Q: What surface does this binder cover? The target is a bacterial dinitrogenase iron-molybdenum cofactor biosynthesis domain-containing protein, and the design is a 63-residue minibinder.

Target: MRIAIPTDNPGGMQALRSGHFGQCDIFTIIELDDNKQIKTIELVPTPEHVSGGCLVPVNILHDAKVQAIVVGGMGARPLQGFNQVGIDVYWADRNTITDVATVVEHFVAGNLPVMRADQVCGGDGHDHH

Starting design: SYEERKKIVRKILQAIQQYLLRRIKRNVGGNPERQRRQEQIVNLILSRIYRRLLRRVRRALAQ

Predicted starting complex, target first:
């Protein structure tokens, strides 16, 4: 299973998460095997000049065969874009889960909720930031 | 505390990572596929070291 985490440069397991998936320096892509062990770590830089807006990350991660992305927040339009290409969007509080290694720990433990298009505005009124 | 020690470990490994990634780019930057492979190896090794060091920190604080 290939999971993308938006991160600050240079990425990697110890990297801090970026504040926004569409403005991150680099995607850290973690591949987990069937035993939930880390098989590979791939770093995919984001282009500086993009004309496609918030859907450029969708295409980048789809081409990288990513199956899930973990974010601190996302609007409805990019959420729909990820879902249309078969990428699930997971939410993780960036204030308490700050680095890639901690994201992976929570992801394999099943502690991260999946975001759905009908749930973007339907939370208890306490959005992530 | 754990978070303070974790921050120190993270900063040290990030410095090592940045050094190694710069050397890889200098040595094989003209071959993108070889550069990608070497970066993946470095990042996998550093991830194992990071997780091992964090386990040691947790054990030390639990004692």
């Amino acid at each position: 299973m290939r999971i993308a985490i938006p991160t600050d440069n240079p990425g990697g397991m110890q990297a801090l998460r970026s504040g926004h998936f569409g403005q991150c320096d680099i995607f850290t892509i973690i591949e987990l095997d069937d035993n939930k062990q880390i098989k590979t770590i791939e770093l995919v830089p984001t282009p500086e000049h993009v004309s496609g807006g918030c859907l450029v990350p969708v295409n980048i991660l789809h081409d990288a065969k990513v199956q899930a992305i973990v974010v601190g927040g996302m609007g409805a339009r990019p959420l729909q874009g990820f879902n249309q290409v078969g990428i699930d969007v997971y939410w993780a509080d960036r204030n308490t889960i700050t680095d890639v290694a901690t994201v992976v720990e929570h992801f394999v433990a099943g502690n991260l909720p999946v975001m759905r298009a009908d749930q973007v505005c339907g939370g208890d009124g306490h959005d992530h930031h | 505390s754990y978070e303070e020690r974790k921050k120190i470990v993270r900063k040290i490994l990030q410095a090592i990572q940045q050094y190694l990634l710069r050397r890889i780019k200098r040595n094989v930057g003209g071959n993108p596929e070889r550069q990608r492979r070497q970066e993946q190896i470095v990042n996998l090794i550093l991830s194992r070291i990071y997780r091992r060091l964090l386990r040691r920190v947790r054990r030390a604080l639990a004692q």

A: Its two helices cover the target's loop from Pro10 to Leu16, the strand around Ile41, and a patch containing Asp99, Ala101 and Glu105. All structures and outcomes here are computed predictions, not laboratory measurements. Each candidate is compared with the reference, the best design so far, and changes always refer to the binder.

Q: What does L44V+Y50T do?

A: It is predicted to be very damaging, with no reliable bound arrangement. Binder Tyr50 lies against target Met13, Gln14 and Ala101 and hydrogen-bonds to Asp99, a span threonine probably cannot cover. Binder Leu44 only grazes the target, though its replacement may contribute.

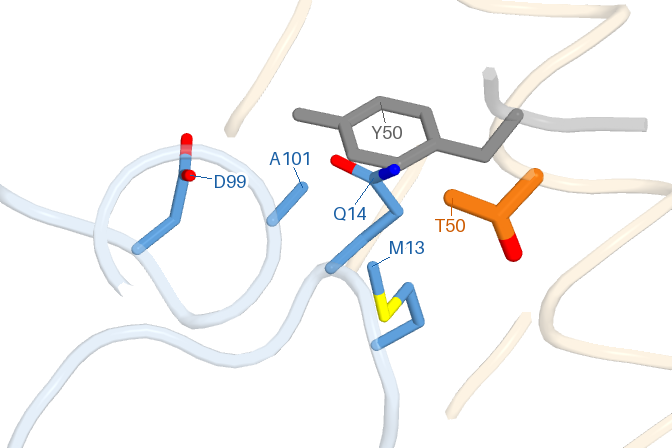
Y50T, with the old side chain gray, the new one orange, and target Met13, Gln14, Asp99 and Ala101 blue. These views use one predicted model apiece and draw its polar contacts as dashes; the text counts only contacts that most of the models share.

Q: How about R10F+R51M?

A: A much weaker binder is expected. Binder Arg10 rests on target Gln14 and Leu16, and binder Arg51 on target Met13 and Ile38. Both charged side chains become hydrophobic, but the candidate's placement is too uncertain to show which matters.

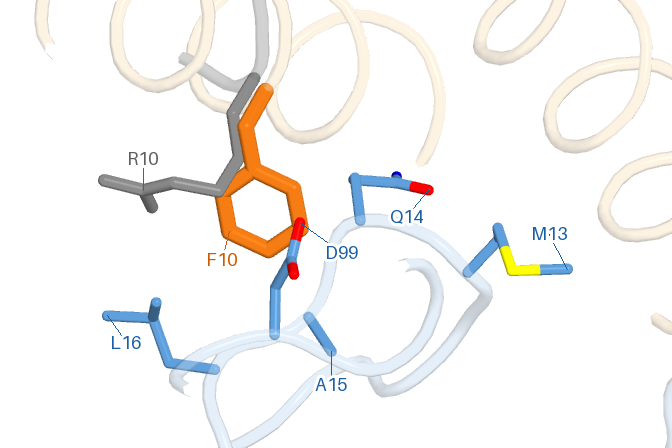
R10F overlaid on the reference pose, near target Gln14, Leu16 and Asp99.

Q: And K6R+S47V?

A: This is predicted to destabilize the complex greatly, leaving no dependable pose. Binder Lys6 forms a salt bridge with target Asp99 and a hydrogen bond to Thr102, while binder Ser47 sits against target Met13. Arginine keeps the charge, so crowding by the branched valine is one possible cause.

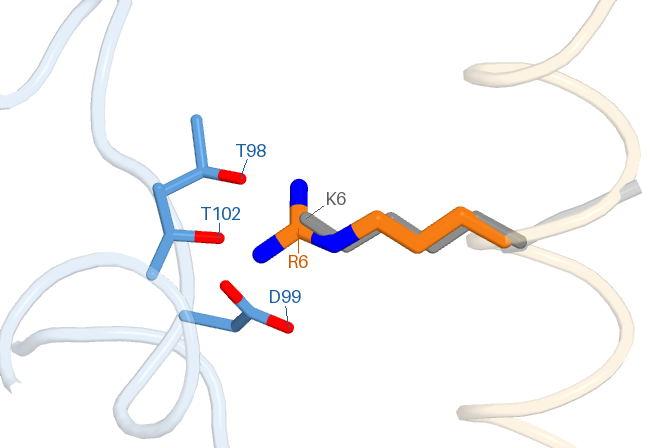
K6R overlaid on the reference pose, near target Thr98, Asp99 and Thr102.

Q: What happens with K6A+Q40N?

A: The pair is predicted to be advantageous and becomes the reference. Binder Gln40 only brushes the strand, whereas the shorter Asn40 meets target Thr40 and hydrogen-bonds to the backbone of Ile41. Binder Leu44 also settles against those residues.

Binder Ala6 has no lasting contact, binder Arg51 loosens from target Ile38, and binder Arg58 loses its salt bridge to target Glu105. A closer fit along the strand may outweigh these losses, although neither change can be credited alone.

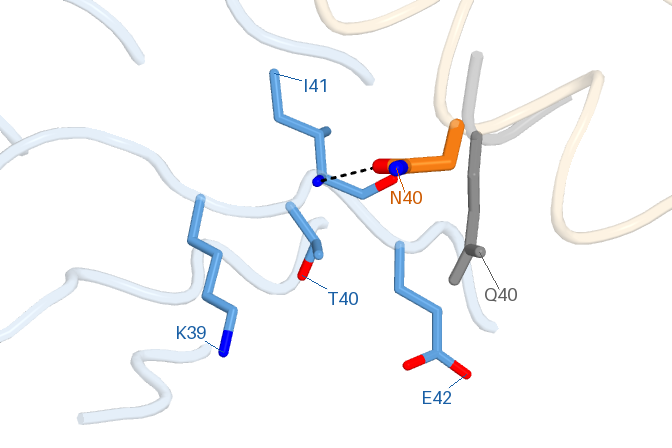
Q40N beside target Lys39, Thr40, Ile41 and Glu42.

Q: From there, what about L21N+L44I?

A: It is expected to bind far more weakly, and it cannot be placed with confidence. Binder Leu21 lightly touches target Leu43, and binder Leu44 lies on target Thr40 and Ile41. Added polarity at the first site or branching near the backbone at the second could disturb that fit.

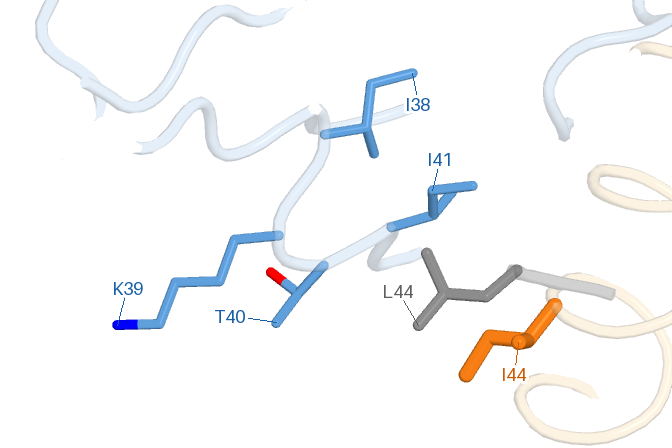
L44I beside target Ile38, Lys39, Thr40 and Ile41.

Q: How does L13M+R51K fare?

A: A weaker binder is expected. Binder Met13 makes fuller contact with target Gln14 than leucine does, while binder Lys51 keeps arginine's faint contacts with target Met13 and Ile38 but loses Ala101. These small differences do not clearly explain the decline.

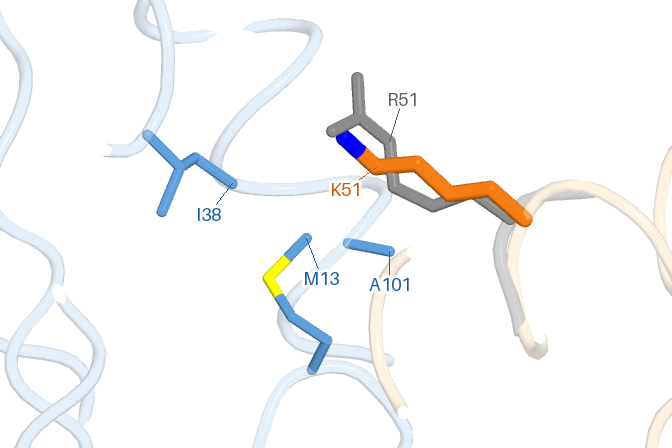
R51K beside target Met13, Ile38 and Ala101.

Q: What is the prediction for N43Y+Y50R?

A: Severe destabilization is predicted, with no trustworthy pose. Binder Asn43 sits against target Ile41, where tyrosine may be too bulky. Arginine at binder position 50 could in principle pair with target Asp99, but it lacks the ring that covers target Met13 and Ala101.

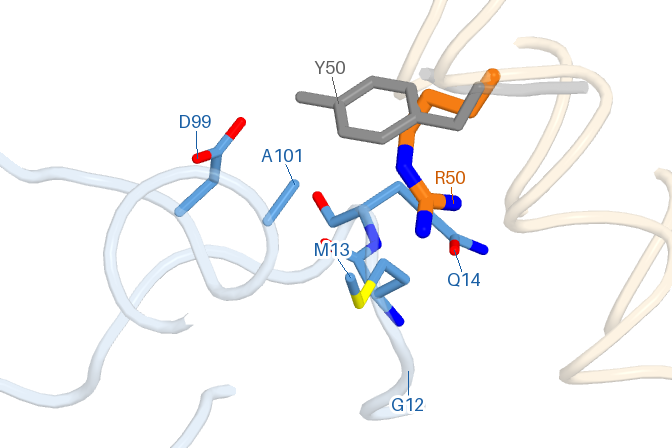
Y50R overlaid on the reference pose, near target Met13, Gln14, Asp99 and Ala101.

Q: And for Q17T+N40L?

A: This pair is predicted to be highly damaging, and its bound position is unresolved. Binder Gln17 touches target Pro10 and hydrogen-bonds to target Gln14 and the Gly11 backbone, while binder Asn40 bonds to the strand backbone. Threonine is probably too short to substitute, and leucine's side chain cannot form hydrogen bonds.

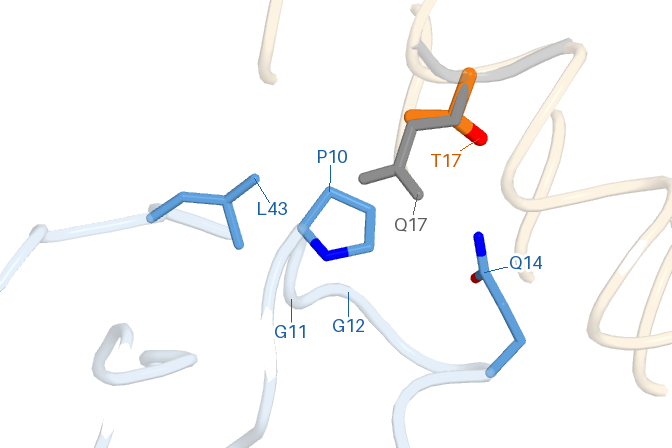
Q17T overlaid on the reference pose, near target Pro10, Gly11 and Gln14.

Q: What about R36E+Y50G?

A: Much weaker binding is expected, without a convincing pose. Binder Arg36 skims target Glu42, which could repel a glutamate. Glycine removes the ring and hydroxyl of binder Tyr50 and also tends to loosen helices, so either change could be responsible.

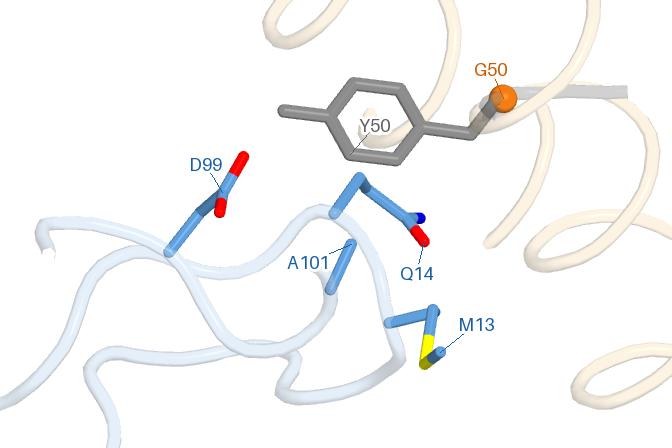
Y50G overlaid on the reference pose, near target Met13, Gln14, Asp99 and Ala101.

Q: What does N43A+S47A do?

A: It is predicted to stabilize the complex, and both changes carry forward. Binder Ala43 keeps the contact with target Ile41 and adds Leu43, while binder Ala47 stays against target Met13. Binder Asn40 shifts from target Thr40 to Ile41 and Glu42, moving its hydrogen bond to the Leu43 backbone, and binder Tyr50 packs less against target Asp99. Small, helix-favoring alanines plausibly suit this hydrophobic patch better than polar side chains.

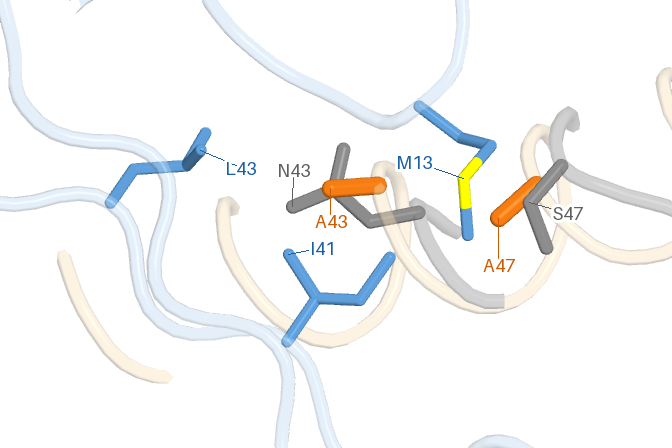
N43A+S47A beside target Met13, Ile41 and Leu43.

Q: How about A47E alone?

A: That is predicted to be very damaging. Binder Glu47 reaches beyond target Met13 to Ile38 and Ile41, but this puts a charge among hydrophobic side chains, which is probably costly. Target Asp99 loses both a salt bridge from binder Arg10 and the hydrogen bond from binder Tyr50, and binder Gln14 leaves target Pro10.

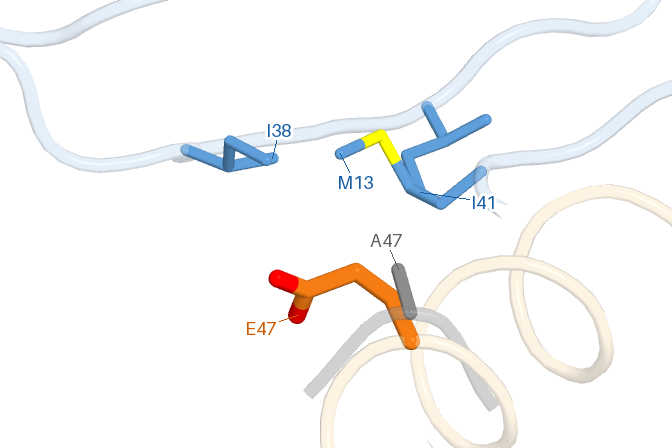
A47E beside target Met13, Ile38 and Ile41.

Q: And N40Y?

A: The candidate is expected to be a far weaker binder, with no reliable placement. Binder Asn40 fits against target Ile41 and Glu42 while bonding to the Leu43 backbone. A short amide seems to suit that spacing, which would also fit the results with glutamine and leucine.

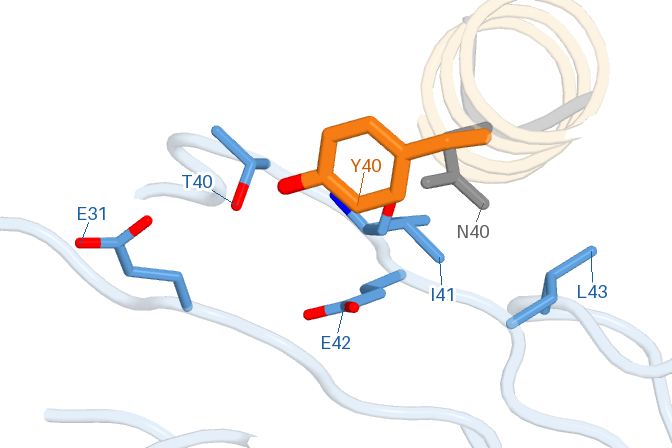
N40Y overlaid on the reference pose, near target Ile41, Glu42 and Leu43.

Q: What happens with Q17Y?

A: It is predicted to destabilize the complex sharply. Binder Tyr17 lies against target Pro10 and Leu43 but loses glutamine's hydrogen bonds to target Gly11 and Gln14. Binder Leu21 gains contact with target Pro10, while binder Ala43 parts from target Leu43. The new nonpolar contacts apparently cannot replace those bonds.

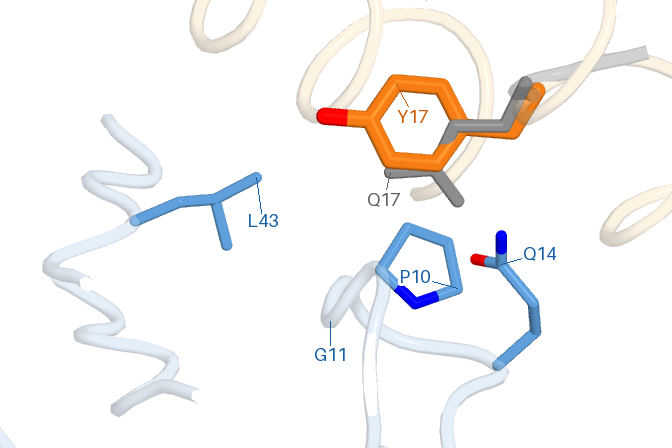
Q17Y beside target Pro10, Gly11, Gln14 and Leu43.

Q: How does R51L fare?

A: A stronger binder is expected, and this becomes the reference. By this stage binder Arg51 only grazes target Gln37, whereas leucine lightly touches target Met13, Ile38 and Ala101. A nonpolar side chain may suit that hydrophobic edge, though such faint contacts offer only a partial explanation.

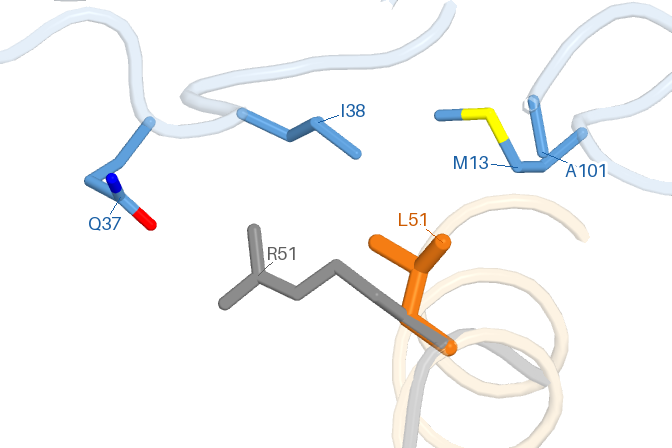
R51L beside target Met13, Gln37, Ile38 and Ala101.

Q: What about L44I+L53A?

A: The pair is predicted to be damaging. Binder Ile44 keeps target Ile41 and adds Thr40, binder Leu51 closes on target Met13, and binder position 53 has no lasting contact either way. The contacts do not explain this, although isoleucine's lower preference for helices might contribute.

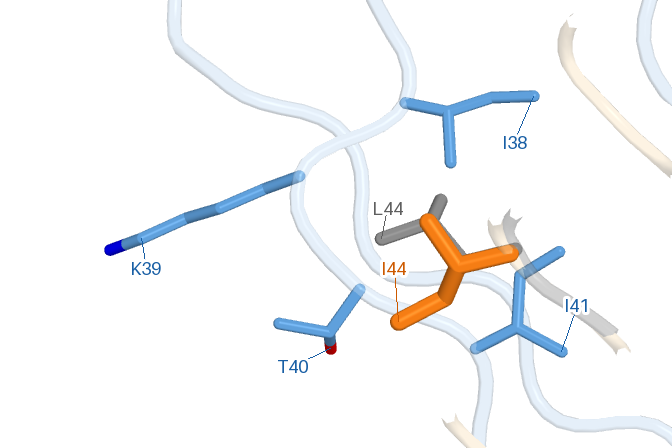
L44I among target Ile38, Lys39, Thr40 and Ile41.

Q: And L13F+E39P?

A: Far weaker binding is predicted, with no settled pose. Binder Leu13 rests on target Gln14, where phenylalanine may not fit. Binder Glu39 hardly reaches target Leu43, but proline there could distort the helix right beside binder Asn40.

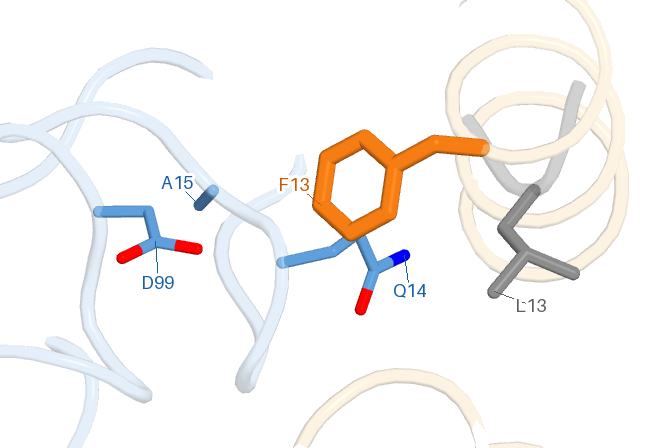
L13F overlaid on the reference pose, near target Gln14, Ala15 and Asp99.

Q: What does R10H+E39V do?

A: It is predicted to destabilize the complex greatly. Binder His10 still meets target Leu16 and hydrogen-bonds to the target's Gln14 backbone, but arginine's salt bridge to target Asp99 is gone. Binder Val39, like glutamate, only brushes target Leu43. The lost charge pair is a likely cause, though valine may also weaken the helix.

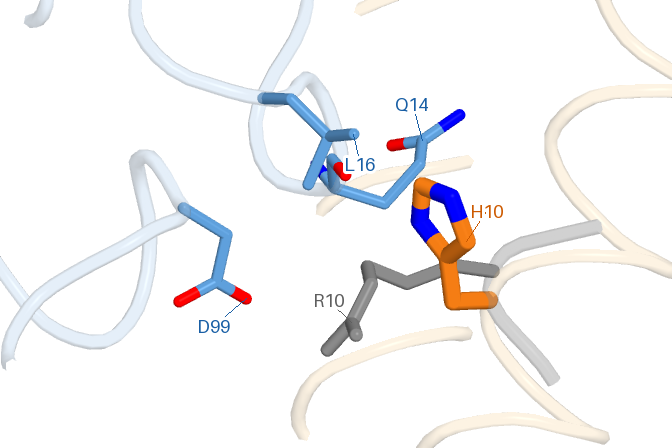
R10H beside target Gln14, Leu16 and Asp99.

Q: How about Q14A+L51T?

A: This is expected to be a much weaker binder. Binder Gln14 skims target Gln14, Ala15 and Leu16, and alanine retains only the first. Binder Thr51 loses leucine's light hold on the hydrophobic edge. Such minor contacts do not readily account for so large an effect.

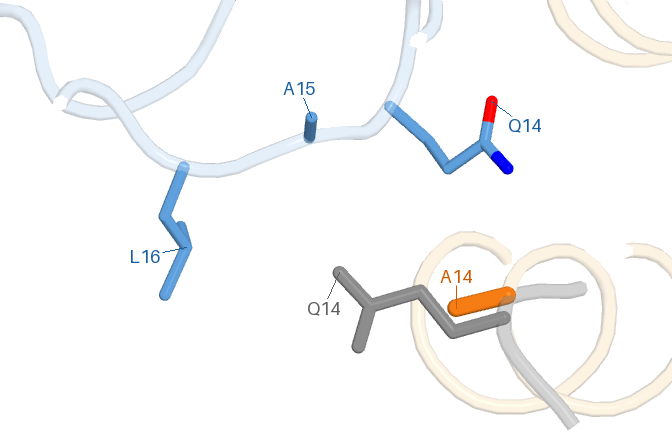
Q14A beside target Gln14, Ala15 and Leu16.

Q: What is the prediction for Q17K+A47W?

A: It is predicted to be severely damaging, and no credible bound arrangement emerges. Lysine cannot both donate and accept hydrogen bonds as the amide of binder Gln17 can. Tryptophan probably overfills the space that binder Ala47 occupies against target Met13.

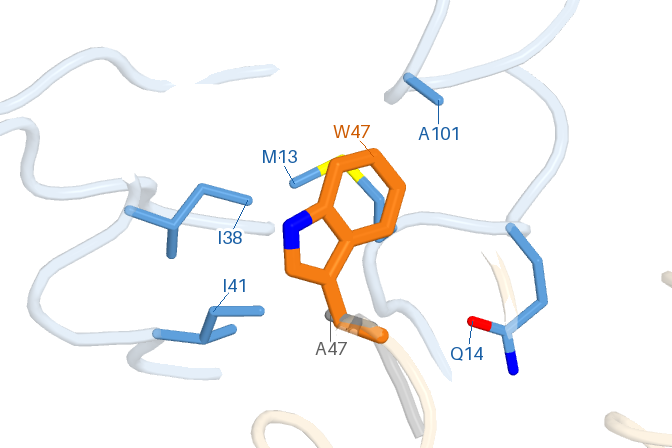
A47W overlaid on the reference pose, near target Met13, Ile38 and Ile41.

Q: Which design comes out best overall?

A: The one carrying K6A+Q40N+N43A+S47A+R51L. It is expected to be a much stronger binder than the starting design, and its interface is modelled with confidence.

Final design: SYEERAKIVRKILQAIQQYLLRRIKRNVGGNPERQRRQENIVALILARIYLRLLRRVRRALAQ

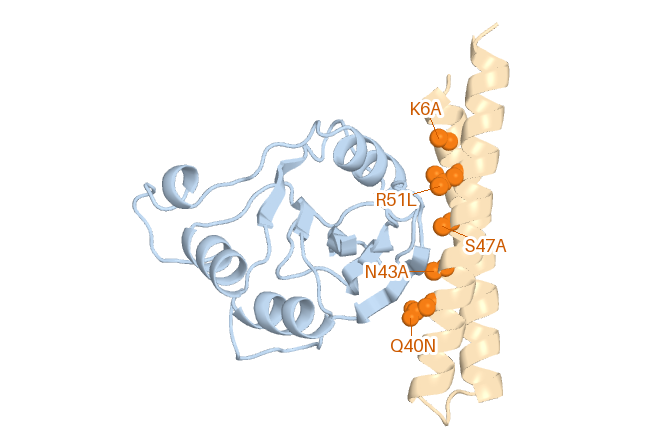
The final complex, with the target pale blue, the binder pale orange, and side chains that differ from the start as orange spheres.

Q: So what does this target want from a binder?

A: On the binder's first helix, the predictions favor specific polar contacts. Arg10 supplies a long, positive side chain for target Asp99, and Gln17 an amide for target Gly11 and Gln14. Between them, binder Leu13 rests on target Gln14.

On the second helix, they favor a short amide at position 40 for the strand backbone, alanines at 43 and 47 against target Ile41, Leu43 and Met13, and leucines at 44 and 51. Binder Tyr50 covers target Met13 and Ala101 while bonding to Asp99, although every replacement for it comes paired with another change. Binder Arg58 again forms its salt bridge with target Glu105 in the final design.

The predictions argue most directly against a negative charge at binder position 47 and tyrosine at 17 or 40. Less directly, they discourage bulk at 43 and 47, proline within the helix, and giving up Arg10 or Tyr50.